Nanobody design against Leptospiraceae holo-[acyl-carrier-protein] synthase

The starting design is a 117-residue nanobody that sets its three CDR loops against a largely helical face of holo-[acyl-carrier-protein] synthase from Leptospiraceae. All structures and binding effects described here are computed predictions, not measurements.

Target sequence: MKIRVGNDLIENSRISEVYTKFGKKFLEKVFTEIEIDYCLGKKDPIPHLAARFCCKEAFIKAIDLPDGVALDFREIELTGNHFGKKYIKLTGKADFYFREQGFEEITVSITHTENYANAVILLYGKES

Starting design: QVQLQESGGGLVQPGGSLRLSCAASGSISGFFIMGWYRQAPGKQRELVAAILRIGVTSYADSVKGRFTISRDNAKNTVYLQMNSLKPEDTAVYYCTAGTLATSPKYWGQGTQVTVSS

In silico complex, binder last:
């Protein structure tokens, strides 16, 4: 059994500062349309955006990319609804490296408070 | 440990141009945010420009249209092209870098830019 873990924690205020400074281009370059629509539908979008940012960073920490390889953050999408199961949808290079390294399953857990957001990702696979 | 090394400062006449460079070295690959601050004598340090790894930029109002920030992610290097320089741009310019959670965490030693006749 091959298992990798990634974890990321961020202050929600850091997301709000970057969003204020860089505007909607920040959102569009980091988040998918599905993620943006979900988060901006909330009374306070910032903790939800921060949690999704944490998902992307947690995946990158878990996947151990080759030198010089950078992923488009939008290739790592948190999807599902807040009443149901959350899961990570991978596309592009993110999906390629996930499968190339022999991973088969991905599990995610997110949480946020007024001040912080956190994501944990586990990657599972068989030894190649 | 991370080290930031600025270069490209100097003396220039009003209306002139300078290009600042800042290379990051050390054990950390890539920074999510890099940028430039400046501090004139007797004034507080102020943000001049910032750039995300994803290429999105932000500028202080006083430099919009005159300054351009860019970065080369492969070299961990950030640049500031300064055009149409004015005497009020005279300051020590500091390179910065960090993650989203920690920026600005690392600071260069500063490079002097002087705009004078």
């Amino acid at each position: 059994m091959k298992i990798r873990v990634g974890n990321d924690l961020i202050e929600n205020s850091r997301i709000s500062e970057v969003y204020t400074k860089f505007g909607k281009k920040f959102l569009e370059k980091v988040f998918t349309e599905i993620e943006i629509d979900y988060c901006l539908g909330k009374k306070d979008p910032i903790p939800h955006l921060a949690a999704r940012f944490c998902c992307k960073e947690a995946f990158i920490k878990a996947i151990d990319l080759p030198d010089g390889v950078a992923l488009d953050f939008r290739e790592i999408e948190l999807t599902g609804n807040h009443f149901g199961k959350k899961y990570i949808k991978l596309t592009g290079k993110a999906d390629f490296y996930f499968r190339e390294q022999g991973f088969e399953e991905i599990t995610v857990s997110i949480t946020h408070t007024e001040n912080y957001a956190n994501a944990v990702i586990l990657l599972y696979g068989k030894e190649s | 440990q991370v080290q930031l090394q600025e270069s490209g400062g100097g003396l220039v006449q009003p209306g002139g141009s300078l290009r600042l460079s800042c290379a990051a070295s050390g054990s950390i690959s890539g920074f999510f945010i890099m940028g430039w601050y400046r501090q004139a004598p007797g004034k507080q340090r102020e943000l001049v420009a910032a750039i995300l790894r994803i290429g999105v930029t932000s500028y202080a109002d006083s430099v919009k249209g005159r300054f351009t920030i860019s970065r080369d992610n492969a070299k961990n290097t950030v640049y500031l092209q300064m055009n149409s320089l004015k005497p009020e741009d005279t300051a020590v310019y500091y390179c910065t870098a960090g993650t989203l959670a920690t920026s600005p965490k690392y600071w260069g030693q500063g490079t002097q830019v002087t705009v004078s006749s």

Residues are numbered sequentially along each chain, not by an antibody scheme. In CDR1, Phe32 rests against the target's Phe26, Phe53 and Phe73. In CDR2, Leu52, Ile54, Val56 and Ser58 together cover target Lys21, Phe22, Lys25, Phe26 and Lys29, and framework Leu47 also meets Lys21. In CDR3, Leu100 lies among target Ile10, Ile15, Val18 and Phe53, and both Leu100 and Ser103 make backbone hydrogen bonds to target Arg14. Each mutant is built on and compared with the working design, the best one so far.

1. T102S, in CDR3, is predicted to be neutral. Thr102 only grazes target Arg14, and serine, a methyl group smaller, has no lasting contact, so there seems little to lose. Binder Arg53 gains a contact with target Phe73, but the starting design remains the working design.

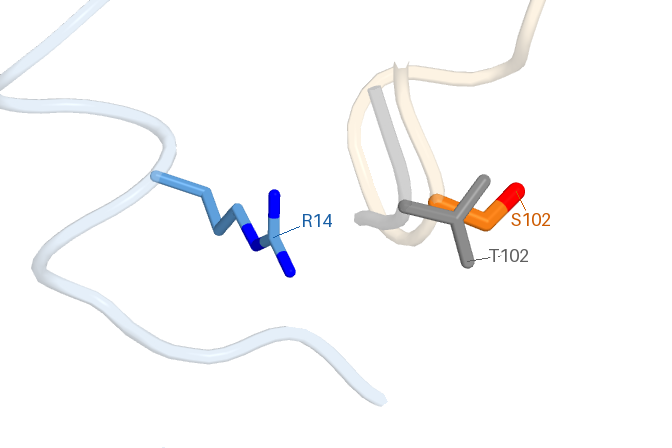
T102S near target Arg14, with the old side chain gray, the new one orange and target residues blue, as in all close-ups. Here and below, any dashes link polar atoms that lie close in one sampled model; only those that persist from model to model count as bonds in the text.

2. A50I with I54Y, both in CDR2, is predicted to bind worse. Ala50 lightly brushes target Phe22 and Ile54 leans on target Lys29, whereas the mutant cannot be placed reliably. Both changes add bulk, so crowding is plausible, though neither can be blamed alone. Both are dropped.

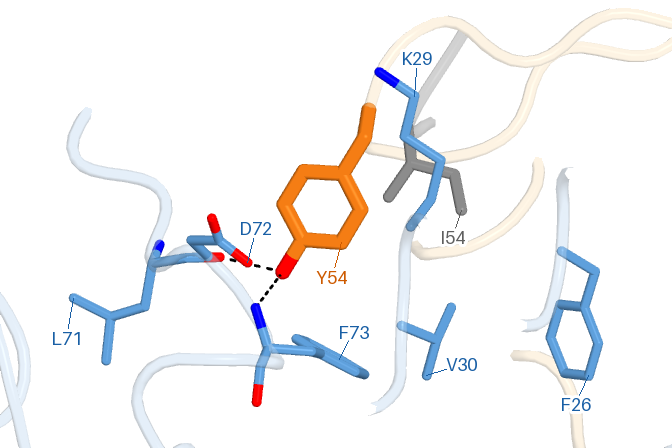
I54Y with target Phe26, Lys29, Val30 and Phe73.

3. L52M, in CDR2, is predicted to diminish binding. Leu52 sits against the rings of target Phe22 and Phe26, and with methionine no dependable binding mode emerges. Both side chains are hydrophobic, which suggests that leucine's compact, branched shape matters too. Leu52 stays.

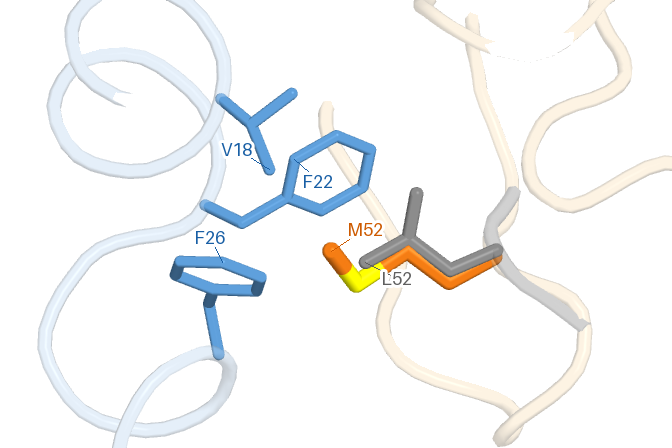
L52M with target Val18, Phe22 and Phe26.

4. G98S, in CDR3, is expected to give a much stronger binder. Neither residue touches the target steadily, so the effect appears indirect, perhaps because serine restricts a loop that glycine leaves flexible. Binder Ile33 now meets target Val18, and target Arg14 gains a backbone hydrogen bond with binder Thr99 and packing from Leu100. In exchange, Leu100 loses its own bond to Arg14 and its contact with target Ile15, and binder Phe32 leaves target Phe73. This mutant becomes the working design.

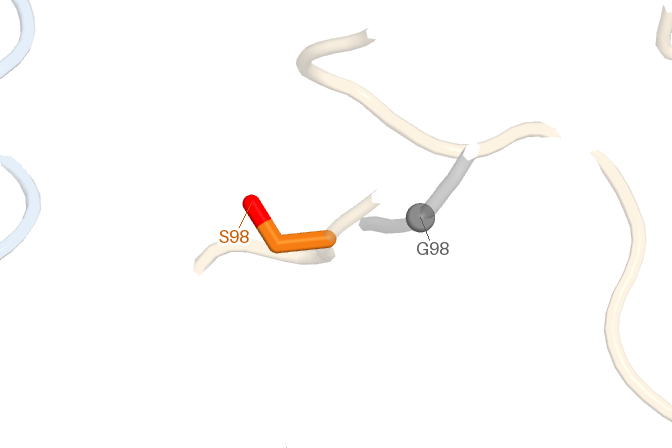
G98S, with no target residue near enough to be drawn.

5. S103R, in CDR3, is predicted to be strongly deleterious. Arginine forms a salt bridge with target Glu17, but the backbone hydrogen bonds from binder Ser103 and Ala101 to target Arg14 disappear. The loop's hold on Arg14 seems to be worth more than the new charge pair. Ser103 is retained.

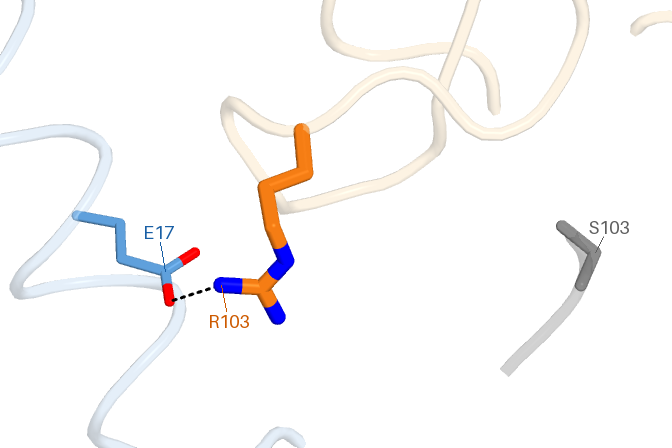
S103R with target Glu17, the old binder laid onto the new pose.

6. The CDR1 mutant I33T is predicted to bind much worse. Ile33 makes a hydrophobic contact with target Val18, and the mutant's placement is uncertain. Threonine, smaller and more polar, probably covers that valine poorly. The change is discarded.

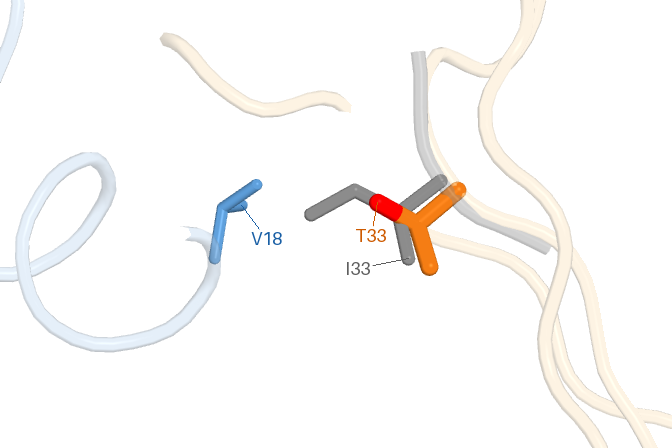
I33T with target Val18.

7. F32L in CDR1 with K105S in CDR3 is expected to make a far weaker binder. In the working design, Phe32 nestles among target Val18, Phe26 and Phe53, and Lys105 forms a salt bridge with target Glu17. The mutant has no trustworthy pose. Loss of the ring, the charge or both could be responsible, and neither change is kept.

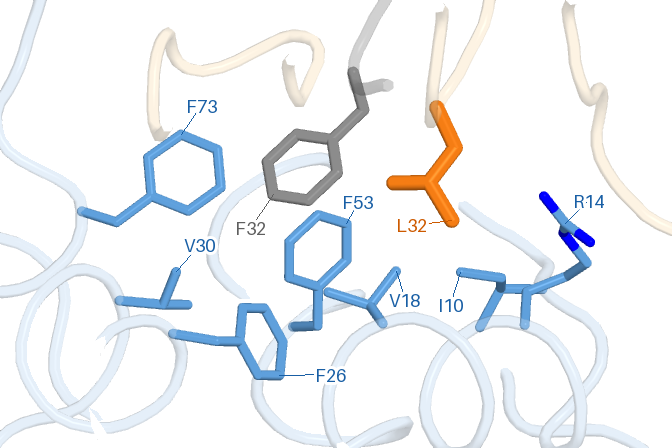
F32L with target Val18, Phe26, Phe53 and their neighbours.

8. T102S, now made alongside Ser98, is predicted to leave binding about the same. Here Thr102 touches target Glu11. Serine keeps that contact and adds a hydrogen bond to it, while binder Thr57 gains a backbone hydrogen bond to target Lys25. Such bonds may do little more than replace bonds to water. The working design keeps Thr102.

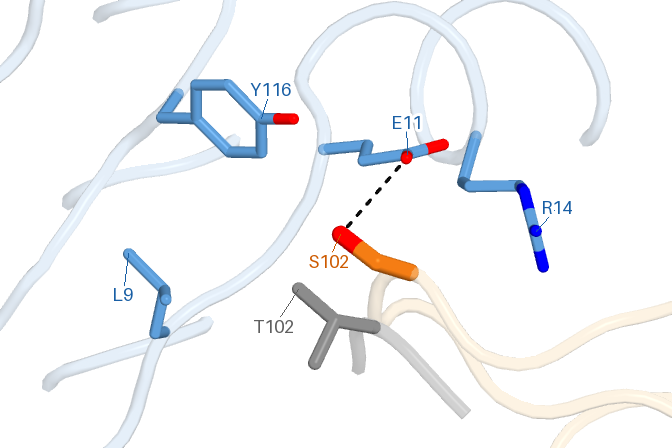
T102S with target Leu9, Glu11, Arg14 and Tyr116.

9. A101E, in CDR3, is predicted to be deleterious. The backbone hydrogen bond to target Arg14 survives, and glutamate adds a salt bridge with target Lys61, but it also lies close to target Asp8. Repulsion between the two acids may outweigh the bridge. Ala101 remains.

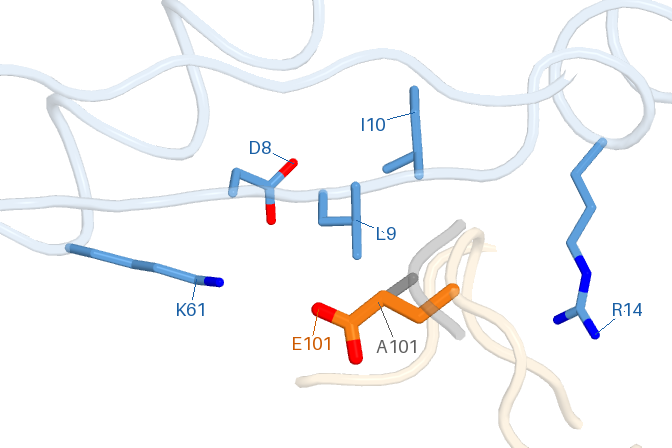
A101E with target Asp8, Arg14 and Lys61.

10. R53H with V56Y, both in CDR2, is predicted to diminish binding sharply. Arg53 forms a salt bridge with target Glu57, and Val56 fits against target Phe22, Lys25 and Lys29. No reliable complex is found for the mutant. Mostly uncharged histidine would likely lose the bridge, and tyrosine may be too large for valine's place, but this pair cannot separate the two effects. Both are dropped.

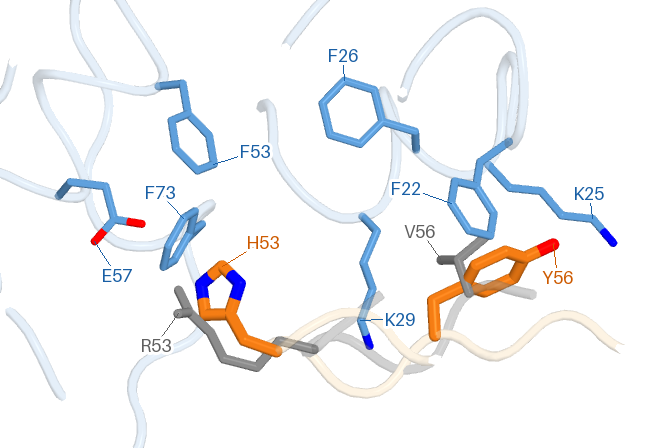
V56Y and R53H with target Phe22, Lys25, Lys29 and Glu57.

11. L52K, in CDR2, is expected to give a much weaker binder. Leu52 by now contacts target Val18, Phe22 and Phe26, and the lysine mutant cannot be positioned with confidence. Like methionine, lysine lacks leucine's branching, and burying its charge in this nonpolar patch probably adds a further cost. Leucine is kept.

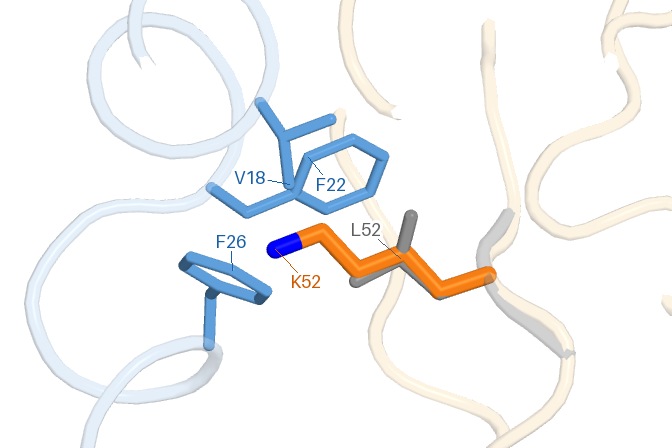
L52K with target Val18, Phe22 and Phe26, the mutant laid onto the earlier design's pose.

12. R53S, in CDR2, is predicted to be neutral. The salt bridge with target Glu57 goes, and serine finds no steady partner, so the bridge appears dispensable. That points toward V56Y as the trouble in mutant 10, although histidine could have a cost of its own. The working design keeps Arg53.

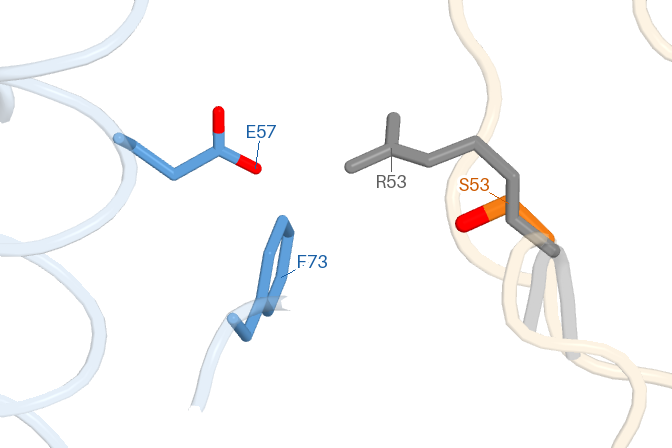
R53S with target Glu57 and Phe73.

13. I54V, in CDR2, is predicted to boost binding. Isoleucine contacts only target Lys29, while valine also reaches target Val30 and Phe73, and binder Leu100 regains target Ile15. The smaller side chain may let the loop settle closer, which would also fit the poorer result for the pair containing Tyr54. Val54 joins Ser98 in the working design.

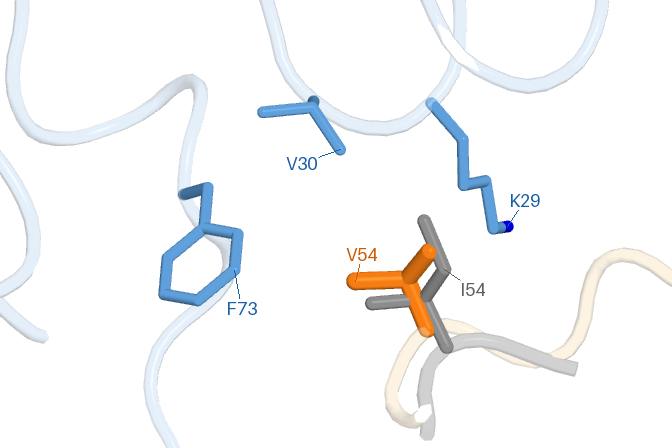
I54V with target Lys29, Val30 and Phe73.

14. L52Y in CDR2 with S103G in CDR3 is predicted to bind far worse. Beforehand, Leu52 covers target Val18, Phe22 and Phe26, and the Ser103 backbone bonds to target Arg14. Afterwards the binding mode is unclear. Tyrosine may overfill the patch and glycine may loosen CDR3, but their shares are unknown. Neither is carried forward.

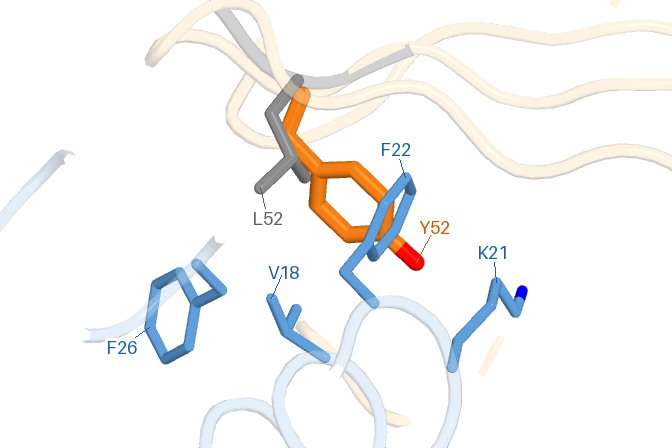
L52Y with target Val18, Lys21, Phe22 and Phe26, the mutant laid onto the earlier design's pose.

15. T102S with P104Y, both in CDR3, is predicted to be beneficial. Position 102 trades its contact with target Glu11 for a backbone hydrogen bond to target Arg14, and binder Ser98 also gains a hydrogen bond to that arginine. Position 104 has no steady contact before or after. The binder loses the Ala101 bond to Arg14, the Ser58 bond to the backbone of target Lys21, and the Phe32 contact with target Val18. Since T102S alone is neutral in earlier designs, replacing proline may help the loop rearrange, but P104Y is never tested alone and the gain belongs to the pair. Both changes are kept.

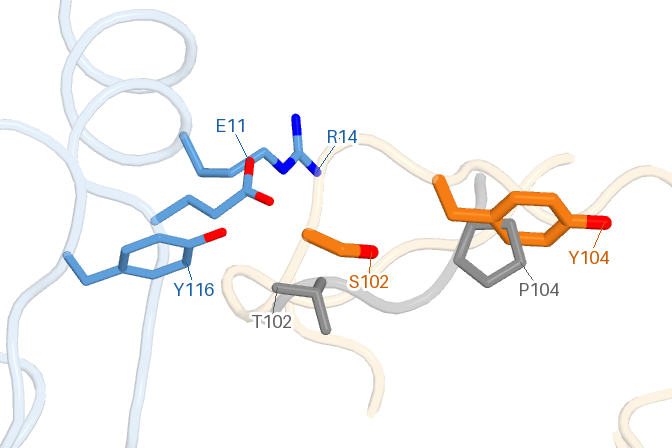
T102S and P104Y with target Glu11, Arg14 and Tyr116.

The best design overall is mutant 15, which carries I54V, G98S, T102S and P104Y. It is predicted to bind far better than the starting design, and its interface is modelled with confidence.

Final design: QVQLQESGGGLVQPGGSLRLSCAASGSISGFFIMGWYRQAPGKQRELVAAILRVGVTSYADSVKGRFTISRDNAKNTVYLQMNSLKPEDTAVYYCTASTLASSYKYWGQGTQVTVSS

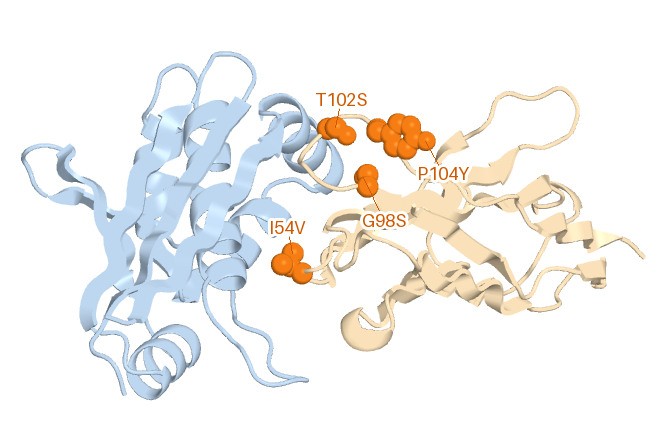
The whole final complex, with the target pale blue, the binder pale orange and side chains that differ from the start as orange spheres.

Against this target, the predictions favor closely fitted hydrophobic side chains over its Val18, Phe22, Phe26 and Phe53. The binder supplies aromatic Phe32, small Ala50, and branched Ile33, Leu52, Val56 and Leu100, with single changes giving the clearest support for Ile33 and Leu52. At binder position 54, beside target Lys29 and Val30, valine is preferred to isoleucine.

The predictions also favor a CDR3 that surrounds target Arg14 with hydrogen bonds, here from the Ser98 side chain and the backbones of Thr99 and Ser102. Serine is much preferred to glycine at 98, and Ser102 with Tyr104 is favored as a pair, possibly through loop shape. Salt bridges offer less: the one from binder Arg53 appears optional, and new ones from positions 101 and 103 come with weaker predicted binding. The things to avoid are polar or charged side chains on the hydrophobic patch, an acid near target Asp8, changes that loosen the hold on Arg14 and, more tentatively because the evidence comes from pairs, extra bulk at binder positions 50, 52, 54 and 56.